Substitutions in a minibinder against ribonuclease VapC

The surface this binder covered on VapC, a bacterial ribonuclease, was mostly one helix and its neighboring loops, mixing hydrophobic side chains with charged, largely basic ones. All structures and effects described here came from computational prediction rather than measurement.

Target sequence: MRYLLDVNALVALGLKNHEFHDRVAHWLRAEQFPPVATCSITELGFIRVLAQASAYGLSIAEARTVLLRLKKSRVMEFSYIADDQDVTYLPAWVTSAKQTTDGHLAQLARRNDAVLATLDGGIRGAFVISLSK

Starting binder, 84 residues: MKTTRERVREINESFLEWMIEVEEEDVLEDSNEFFKKLRKEYKKANKKDKKFIIDVIDKMIIIAGTFFDDLEKQFKKLKKELLK

Predicted starting complex, target first:
């Protein structure tokens, strides 16, 4: 199974001091390092979160370095999903403004033989990353 | 000519590009020149620029901590050395 990592999962993976780092890292280890993906929206979101969050306050160059080094992992196979998806693909369940990115990403993943992996339990068609027994 | 901050930014940008490409087994040996350059700039920097350099090191601790345990330790050691 290939997973498109949402912004928060990608940030959690990319920074060891993130509160959910161990949760995401343990999940990937338990799945024996499944193929993972990024796309334009998640990569830009990653950079923006790291630059804006007071806990990090990274420069754009610093956030870019973290992402690019993460994508060169020898343990995790990273791939890039090109996004040619316009709003005609937005799932019908997206009924609020806050759901638009999540719906877009869930559909993008599905169309590319992947599943959106998220830390958020409210996204239809997504895999919720959790500490399961 | 160039200010301390401009020189430190250039040093740091070069180091950031190196971090993207470096092989894990080469990290400690290859990083020595970067630490040498930061020490040099810190010693001659005024109080404001010393703080700027410490802020750069703090960011490198965050970044290195995810990928390079030995490099993270070296940055923490450098920070302690400079703040004595």
């Amino acid at each position: 199974m290939r997973y498109l990592l949402d912004v928060n999962a990608l940030v959690a993976l990319g920074l060891k001091n993130h509160e959910f780092h161990d949760r995401v890292a343990h999940w990937l280890r338990a799945e024996q390092f499944p193929p993972v993906a990024t796309c334009s929206i998640t990569e830009l979101g990653f950079i923006r979160v790291l630059a804006q969050a007071s806990a990090y306050g990274l420069s754009i160059a610093e956030a870019r370095t973290v992402l690019l080094r993460l994508k060169k992992s020898r343990v995790m196979e990273f791939s890039y999903i090109a996004d040619d998806q316009d709003v005609t693909y937005l799932p019908a369940w997206v009924t609020s403004a806050k759901q638009t990115t999540d719906g877009h990403l869930a559909q993008l993943a599905r169309r590319n033989d992947a599943v959106l992996a998220t830390l958020d339990g409210g996204i239809r068609g997504a895999f919720v990353i959790s500490l399961s027994k | 000519m160039k200010t301390t901050r401009e020189r430190v930014r250039e040093i740091n940008e070069s180091f950031l590009e190196w971090m993207i490409e470096v092989e894990e087994e080469d990290v400690l040996e290859d990083s020595n020149e970067f630490f040498k350059k930061l020490r040099k700039e810190y010693k001659k920097a005024n109080k404001k620029d010393k703080k700027f350099i410490i802020d750069v090191i703090d960011k490198m601790i965050i970044i290195a901590g995810t990928f390079f345990d030995d490099l993270e330790k070296q940055f923490k050691k450098l920070k302690k050395e400079l703040l004595k």

Each mutant was built on, and compared with, the best design so far, called the incumbent. Substitutions always refer to the binder.

1. Leu16→Phe + Phe68→Asp. Leu16, in helix 1, lay against target Ala61, Glu62 and Thr65, and loop residue Phe68 against target Arg69. Incorporating the pair was predicted to reduce affinity sharply. Phe16 lost Ala61, and Asp68 formed no lasting contact despite its complementary charge. Either loss of packing could have been responsible.

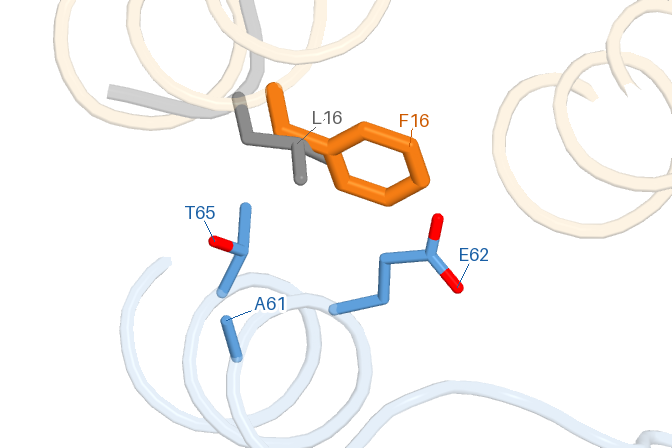
Leu16→Phe beside target Ala61, Glu62 and Thr65, with the old side chain gray, the new one orange and target residues blue. Throughout, dashed lines are the polar contacts of just the one model drawn; the text counts only contacts that most of the models share.

2. Lys59→Arg. This helix 3 lysine rested on target Gly57, Leu58 and Glu62. Applied to the incumbent, the substitution favored binding in the model and was carried forward. Arg59 gave up Gly57 but formed a salt bridge with Glu62, which binder Asn12 now also hydrogen-bonded. Binder Ile63 gained target Leu58, while binder Glu72 lost its bridge to target Lys16. The broad guanidinium group probably paired better with the carboxylate.

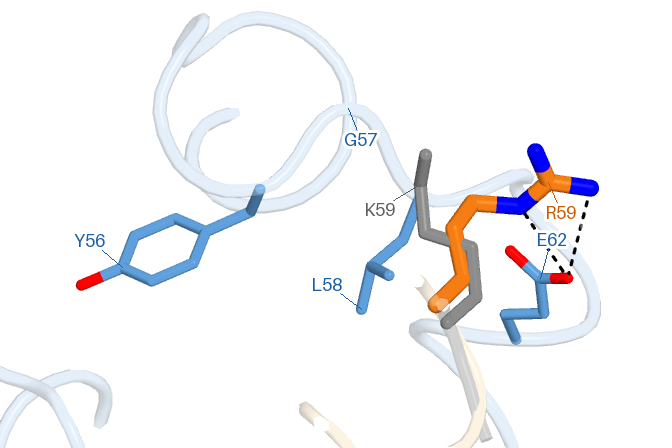
Lys59→Arg with target Tyr56, Gly57, Leu58 and Glu62.

3. Phe68→Tyr + Asp69→Pro. Phe68 leaned on target Arg69, and Asp69, in helix 4, formed a salt bridge with target Lys16. This mutant was a weaker predicted hit than the incumbent. Tyr68 kept its packing and added a hydrogen bond to Arg69, but binder Met19 lost its backbone bond to that arginine and Pro69 had no steady partner. Either loss might have outweighed the new bond.

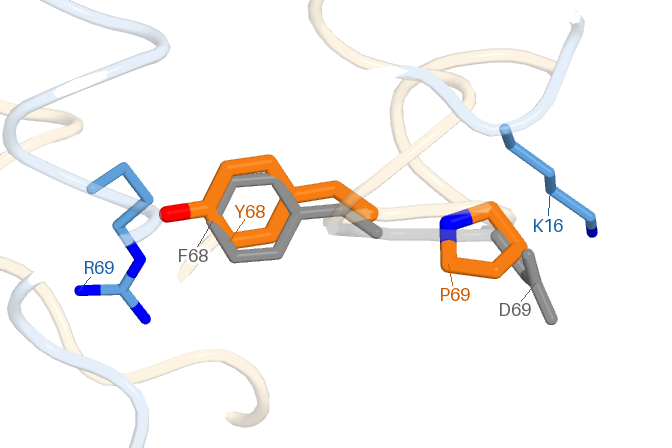
Phe68→Tyr + Asp69→Pro with target Lys16 and Arg69.

4. Gly65→Glu + Phe67→Tyr. Gly65, ending helix 3, only grazed target Lys16, while loop residue Phe67 sat on target Val66, Arg69 and Leu70. Together the substitutions were predicted to cut affinity severely. Glu65 hydrogen-bonded to target Asn17, and Tyr67 added bonds to the backbone of Val66 and Leu70. These gains did not explain the result, though replacing a helix-ending glycine or burying a hydroxyl can be costly.

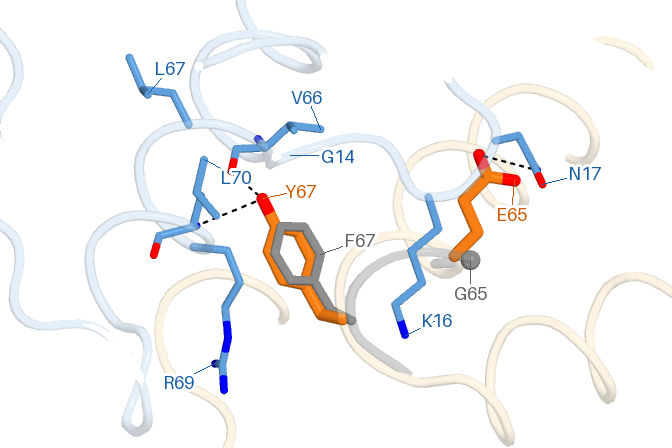
Gly65→Glu + Phe67→Tyr with target Lys16, Asn17, Val66, Arg69 and Leu70.

5. Ile62→Met. Ile62, in helix 3, touched target Tyr56. The substitution was essentially binding-neutral in the model and was not kept. Methionine made the same contact, suggesting that either hydrophobic shape would serve.

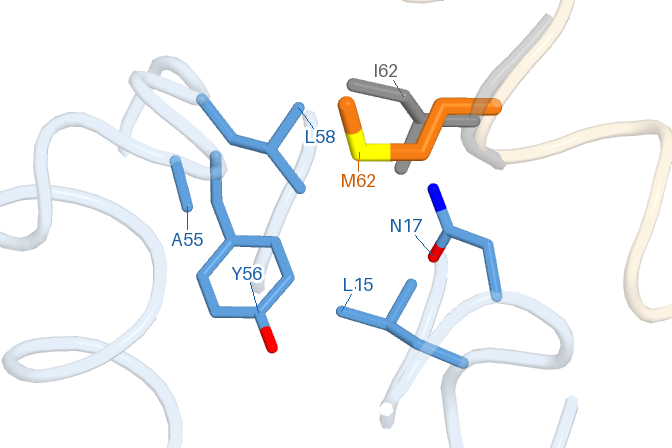
Ile62→Met near target Tyr56 and Leu58.

6. Leu16→Lys + Gly65→Ala. Leu16 covered target Ala61, Glu62 and Thr65, and Gly65 brushed target Lys16. The resulting binder was a far weaker predicted hit. The new lysine retained that packing without bridging to Glu62, and alanine added nothing. Binder Arg59 and Ile63 both lost target Leu58, and binder Asn12 lost its bond to Glu62. An unpaired charge or a stiffened turn may have shifted the fit.

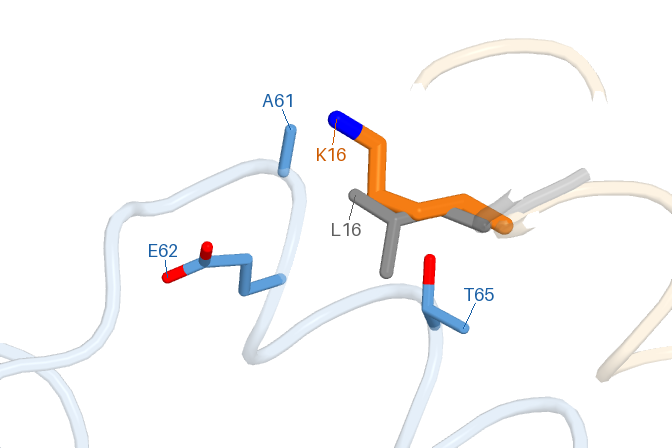
Leu16→Lys with target Ala61, Glu62 and Thr65.

7. Met19→Lys + Phe68→Pro. Both original residues engaged target Arg69, Met19 in helix 1 through a backbone hydrogen bond and Phe68 through packing. Incorporating these was predicted to lower affinity greatly. The model could not place the mutant reliably, so its contacts were unknown. Charge repulsion and a distorted loop were both plausible causes.

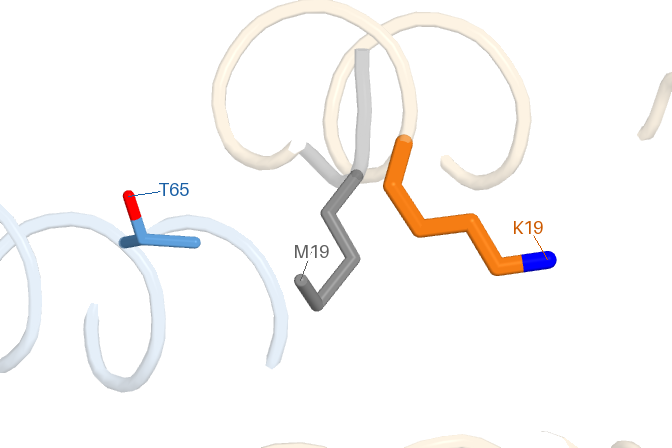
Met19→Lys, overlaid on the incumbent's pose, near target Thr65.

8. Met19→Glu + Ile63→Tyr. Met19 had its backbone bond to target Arg69, and Ile63, in helix 3, nestled against target Leu58, Glu62 and Val66. Applied to the incumbent, the pair strongly disfavored binding in the model. Glu19 formed a salt bridge with Arg69, and Tyr63 reached it too, leaving Leu58. Meanwhile binder Phe67 lost target Val66 and Leu70, and binder Val22 lost its backbone bond to Arg69. The bulky tyrosine may have crowded Phe67 off its hydrophobic patch.

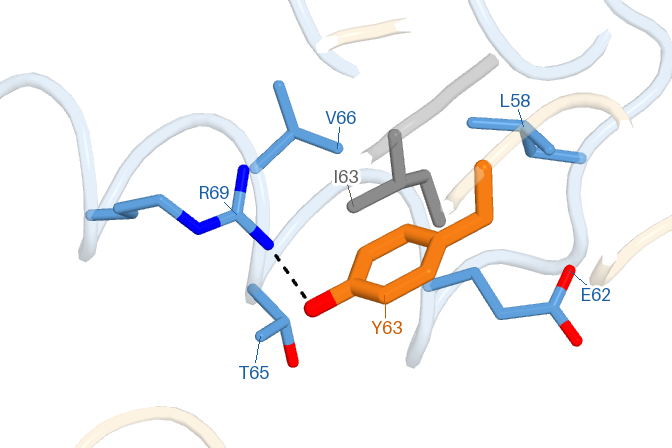
Ile63→Tyr with target Leu58, Glu62, Thr65, Val66 and Arg69.

9. Val22→Tyr. Val22, in the loop after helix 1, made a backbone hydrogen bond to target Arg69. The mutant was a comparable predicted hit, so the incumbent stayed. The bond survived, presumably because it did not depend on the side chain.

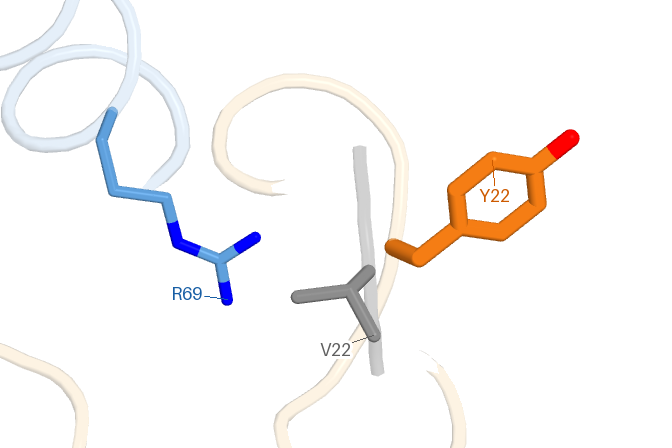
Val22→Tyr beside target Arg69.

10. Asp69→Pro. Here the aspartate that bridged to target Lys16 was replaced alone. This was predicted to leave affinity about the same and was not kept. Proline made no lasting contact, so the bridge appeared dispensable. That pointed to Phe68→Tyr, alone or in combination, as the problem in mutant 3.

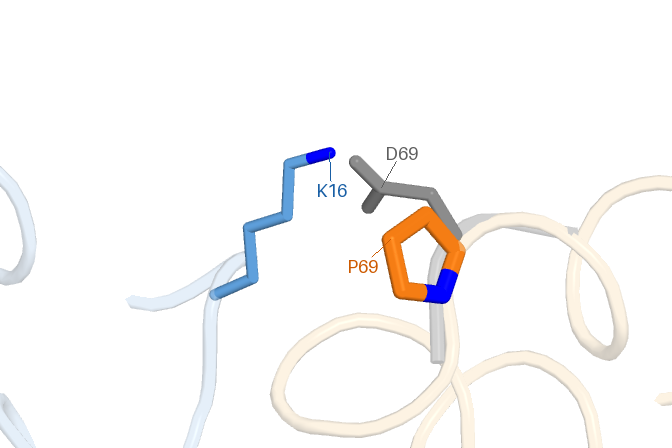
Asp69→Pro near target Lys16.

11. Phe35→Pro + Thr66→Pro. Phe35, in helix 2, had no steady target contact, while loop residue Thr66 touched target Gly14 and hydrogen-bonded to the backbone of Gly14 and Lys16. The pair favored binding in the model, giving a new incumbent. Pro66 traded those bonds for packing across target Gly14, Leu15 and Lys16. Binder Glu25 gained a salt bridge to target Arg74, and binder Glu72 regained one to Lys16. Pro66 may have braced the loop, but Pro35, though still off the interface, could have helped by reshaping helix 2.

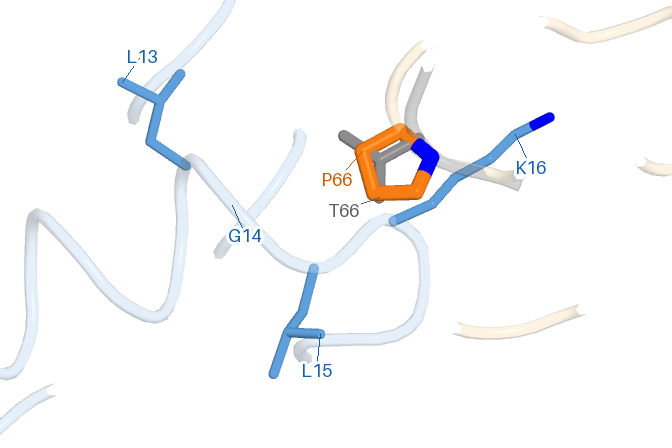
Thr66→Pro with target Gly14, Leu15 and Lys16.

12. Glu21→Val + Phe67→Leu. Glu21, in helix 1, formed a salt bridge with target Lys72, and Phe67 spanned target Val66, Arg69 and Leu70. This binder was a much weaker predicted hit. Valine could not keep the bridge, leucine no longer reached Val66, and binder Pro66 slipped off target Leu15. Lost charge pairing and thinner packing may both have contributed.

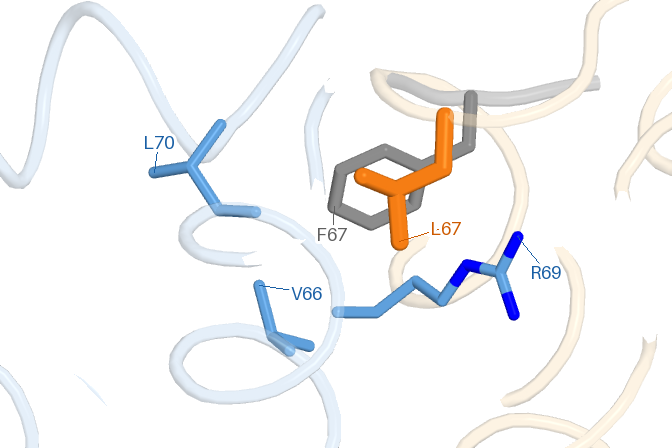
Phe67→Leu with target Val66, Arg69 and Leu70.

13. Ile63→Asn + Glu72→Gly. Ile63 contacted target Leu58, Glu62 and Val66, and Glu72, in helix 4, paired with target Lys16. Incorporating both was predicted to reduce affinity steeply. Asn63 hydrogen-bonded to the Glu62 backbone but lost Leu58, Gly72 had no partner, and binder Pro66 again lost target Leu15. A polar amide probably suited this hydrophobic spot poorly, and glycine may have loosened the helix.

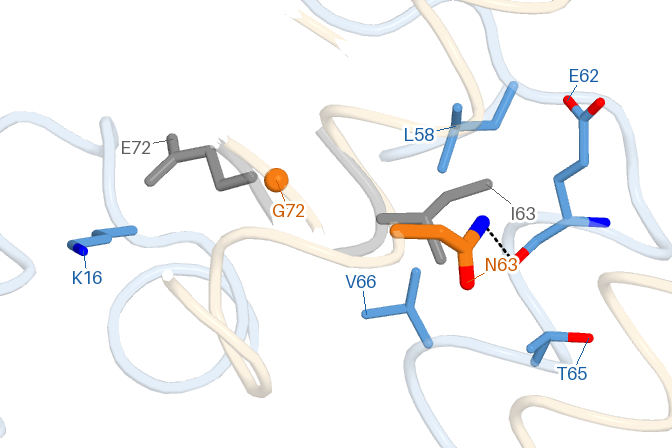
Ile63→Asn + Glu72→Gly with target Lys16, Leu58, Glu62, Thr65 and Val66.

14. Lys77→Glu. Lys77, in helix 4, had no stable contact with the target. Reversing its charge was binding-neutral in the model and was not adopted. Glutamate found no partner either, probably lying too far away to matter.

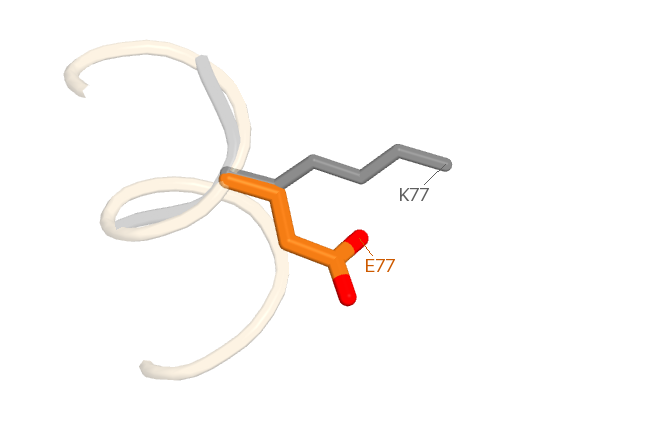
Lys77→Glu, with no target residue close enough to draw.

15. Ile53→Val. Ile53, in helix 3, lay outside the interface. The mutant was a predicted hit on a par with the incumbent, which stayed. Valine also made no contact, and the fold apparently tolerated one less carbon.

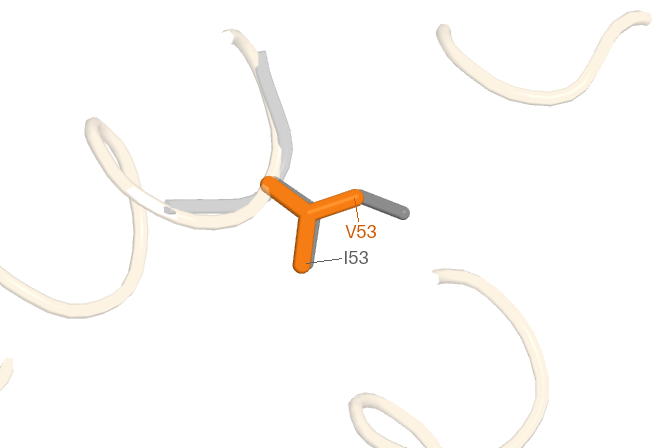
Ile53→Val, with no target residue within drawing range.

16. Asp55→Asn. Asp55, also in helix 3, did not engage the target. The substitution was not predicted to alter affinity appreciably and was set aside. Asparagine remained unengaged, suggesting that this charge mattered little.

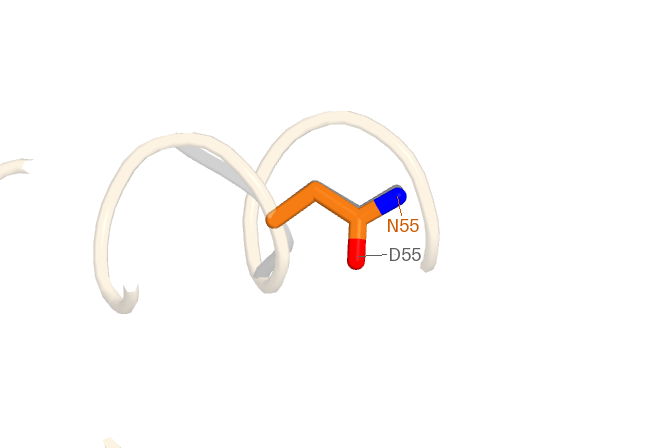
Asp55→Asn, with no target residue near enough to show.

17. Glu25→Gln + Asp69→Glu. Glu25, in helix 2, bridged to target Arg74, and Asp69 to target Lys16. Applied to the incumbent, the pair was roughly binding-neutral in the model and was not retained. Both bridges faded to glancing contacts, while binder Met19 gained packing on target Thr65. These ion pairs were probably worth little, perhaps because binder Glu23 and Glu72 served the same partners.

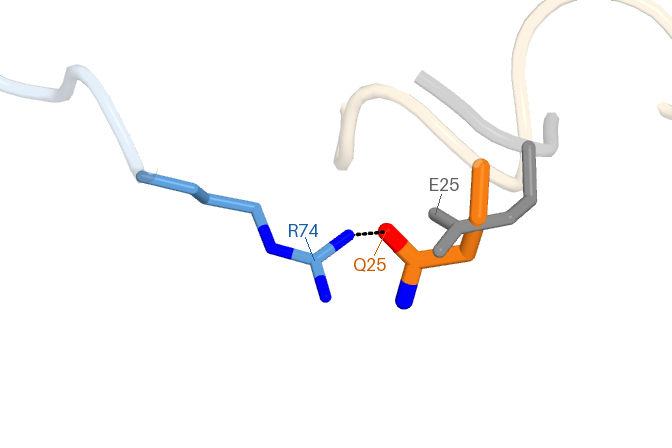
Glu25→Gln near target Arg74.

The best design overall was mutant 11, carrying Phe35→Pro + Lys59→Arg + Thr66→Pro. It was predicted to bind far better than the starting design, with a confidently modelled interface.

Final sequence: MKTTRERVREINESFLEWMIEVEEEDVLEDSNEFPKKLRKEYKKANKKDKKFIIDVIDRMIIIAGPFFDDLEKQFKKLKKELLK

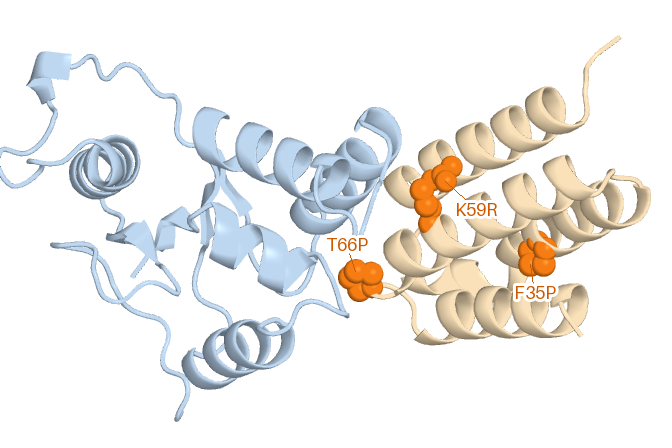
The final complex, with the target pale blue, the binder pale orange and side chains that differ from the start as orange spheres.

What the predictions favored against this target was close hydrophobic packing along its helix: binder Leu16 on Ala61 and Thr65, Ile20 on Thr65 and Leu68, Ile63 on Leu58 and Val66, Phe67 on Val66 and Leu70, and Phe68 against Arg69. The clearest single gain was arginine at binder position 59, paired with target Glu62. Proline at 66 fitted the target's Gly14–Lys16 loop, although it was only tested alongside Pro35. Backbone bonds from binder residues 19 and 22 held target Arg69, and acidic side chains faced target Lys16, Lys72 and Arg74, with those at binder positions 25 and 69 apparently optional.

The predictions argued against changing the size or polarity of binder Leu16, Ile63, Phe67 or Phe68, and against replacing Gly65 or putting a charge at 19, with the caveat that all of these were tested in pairs. Extra hydrogen bonds and salt bridges did not rescue mutants that disturbed these positions.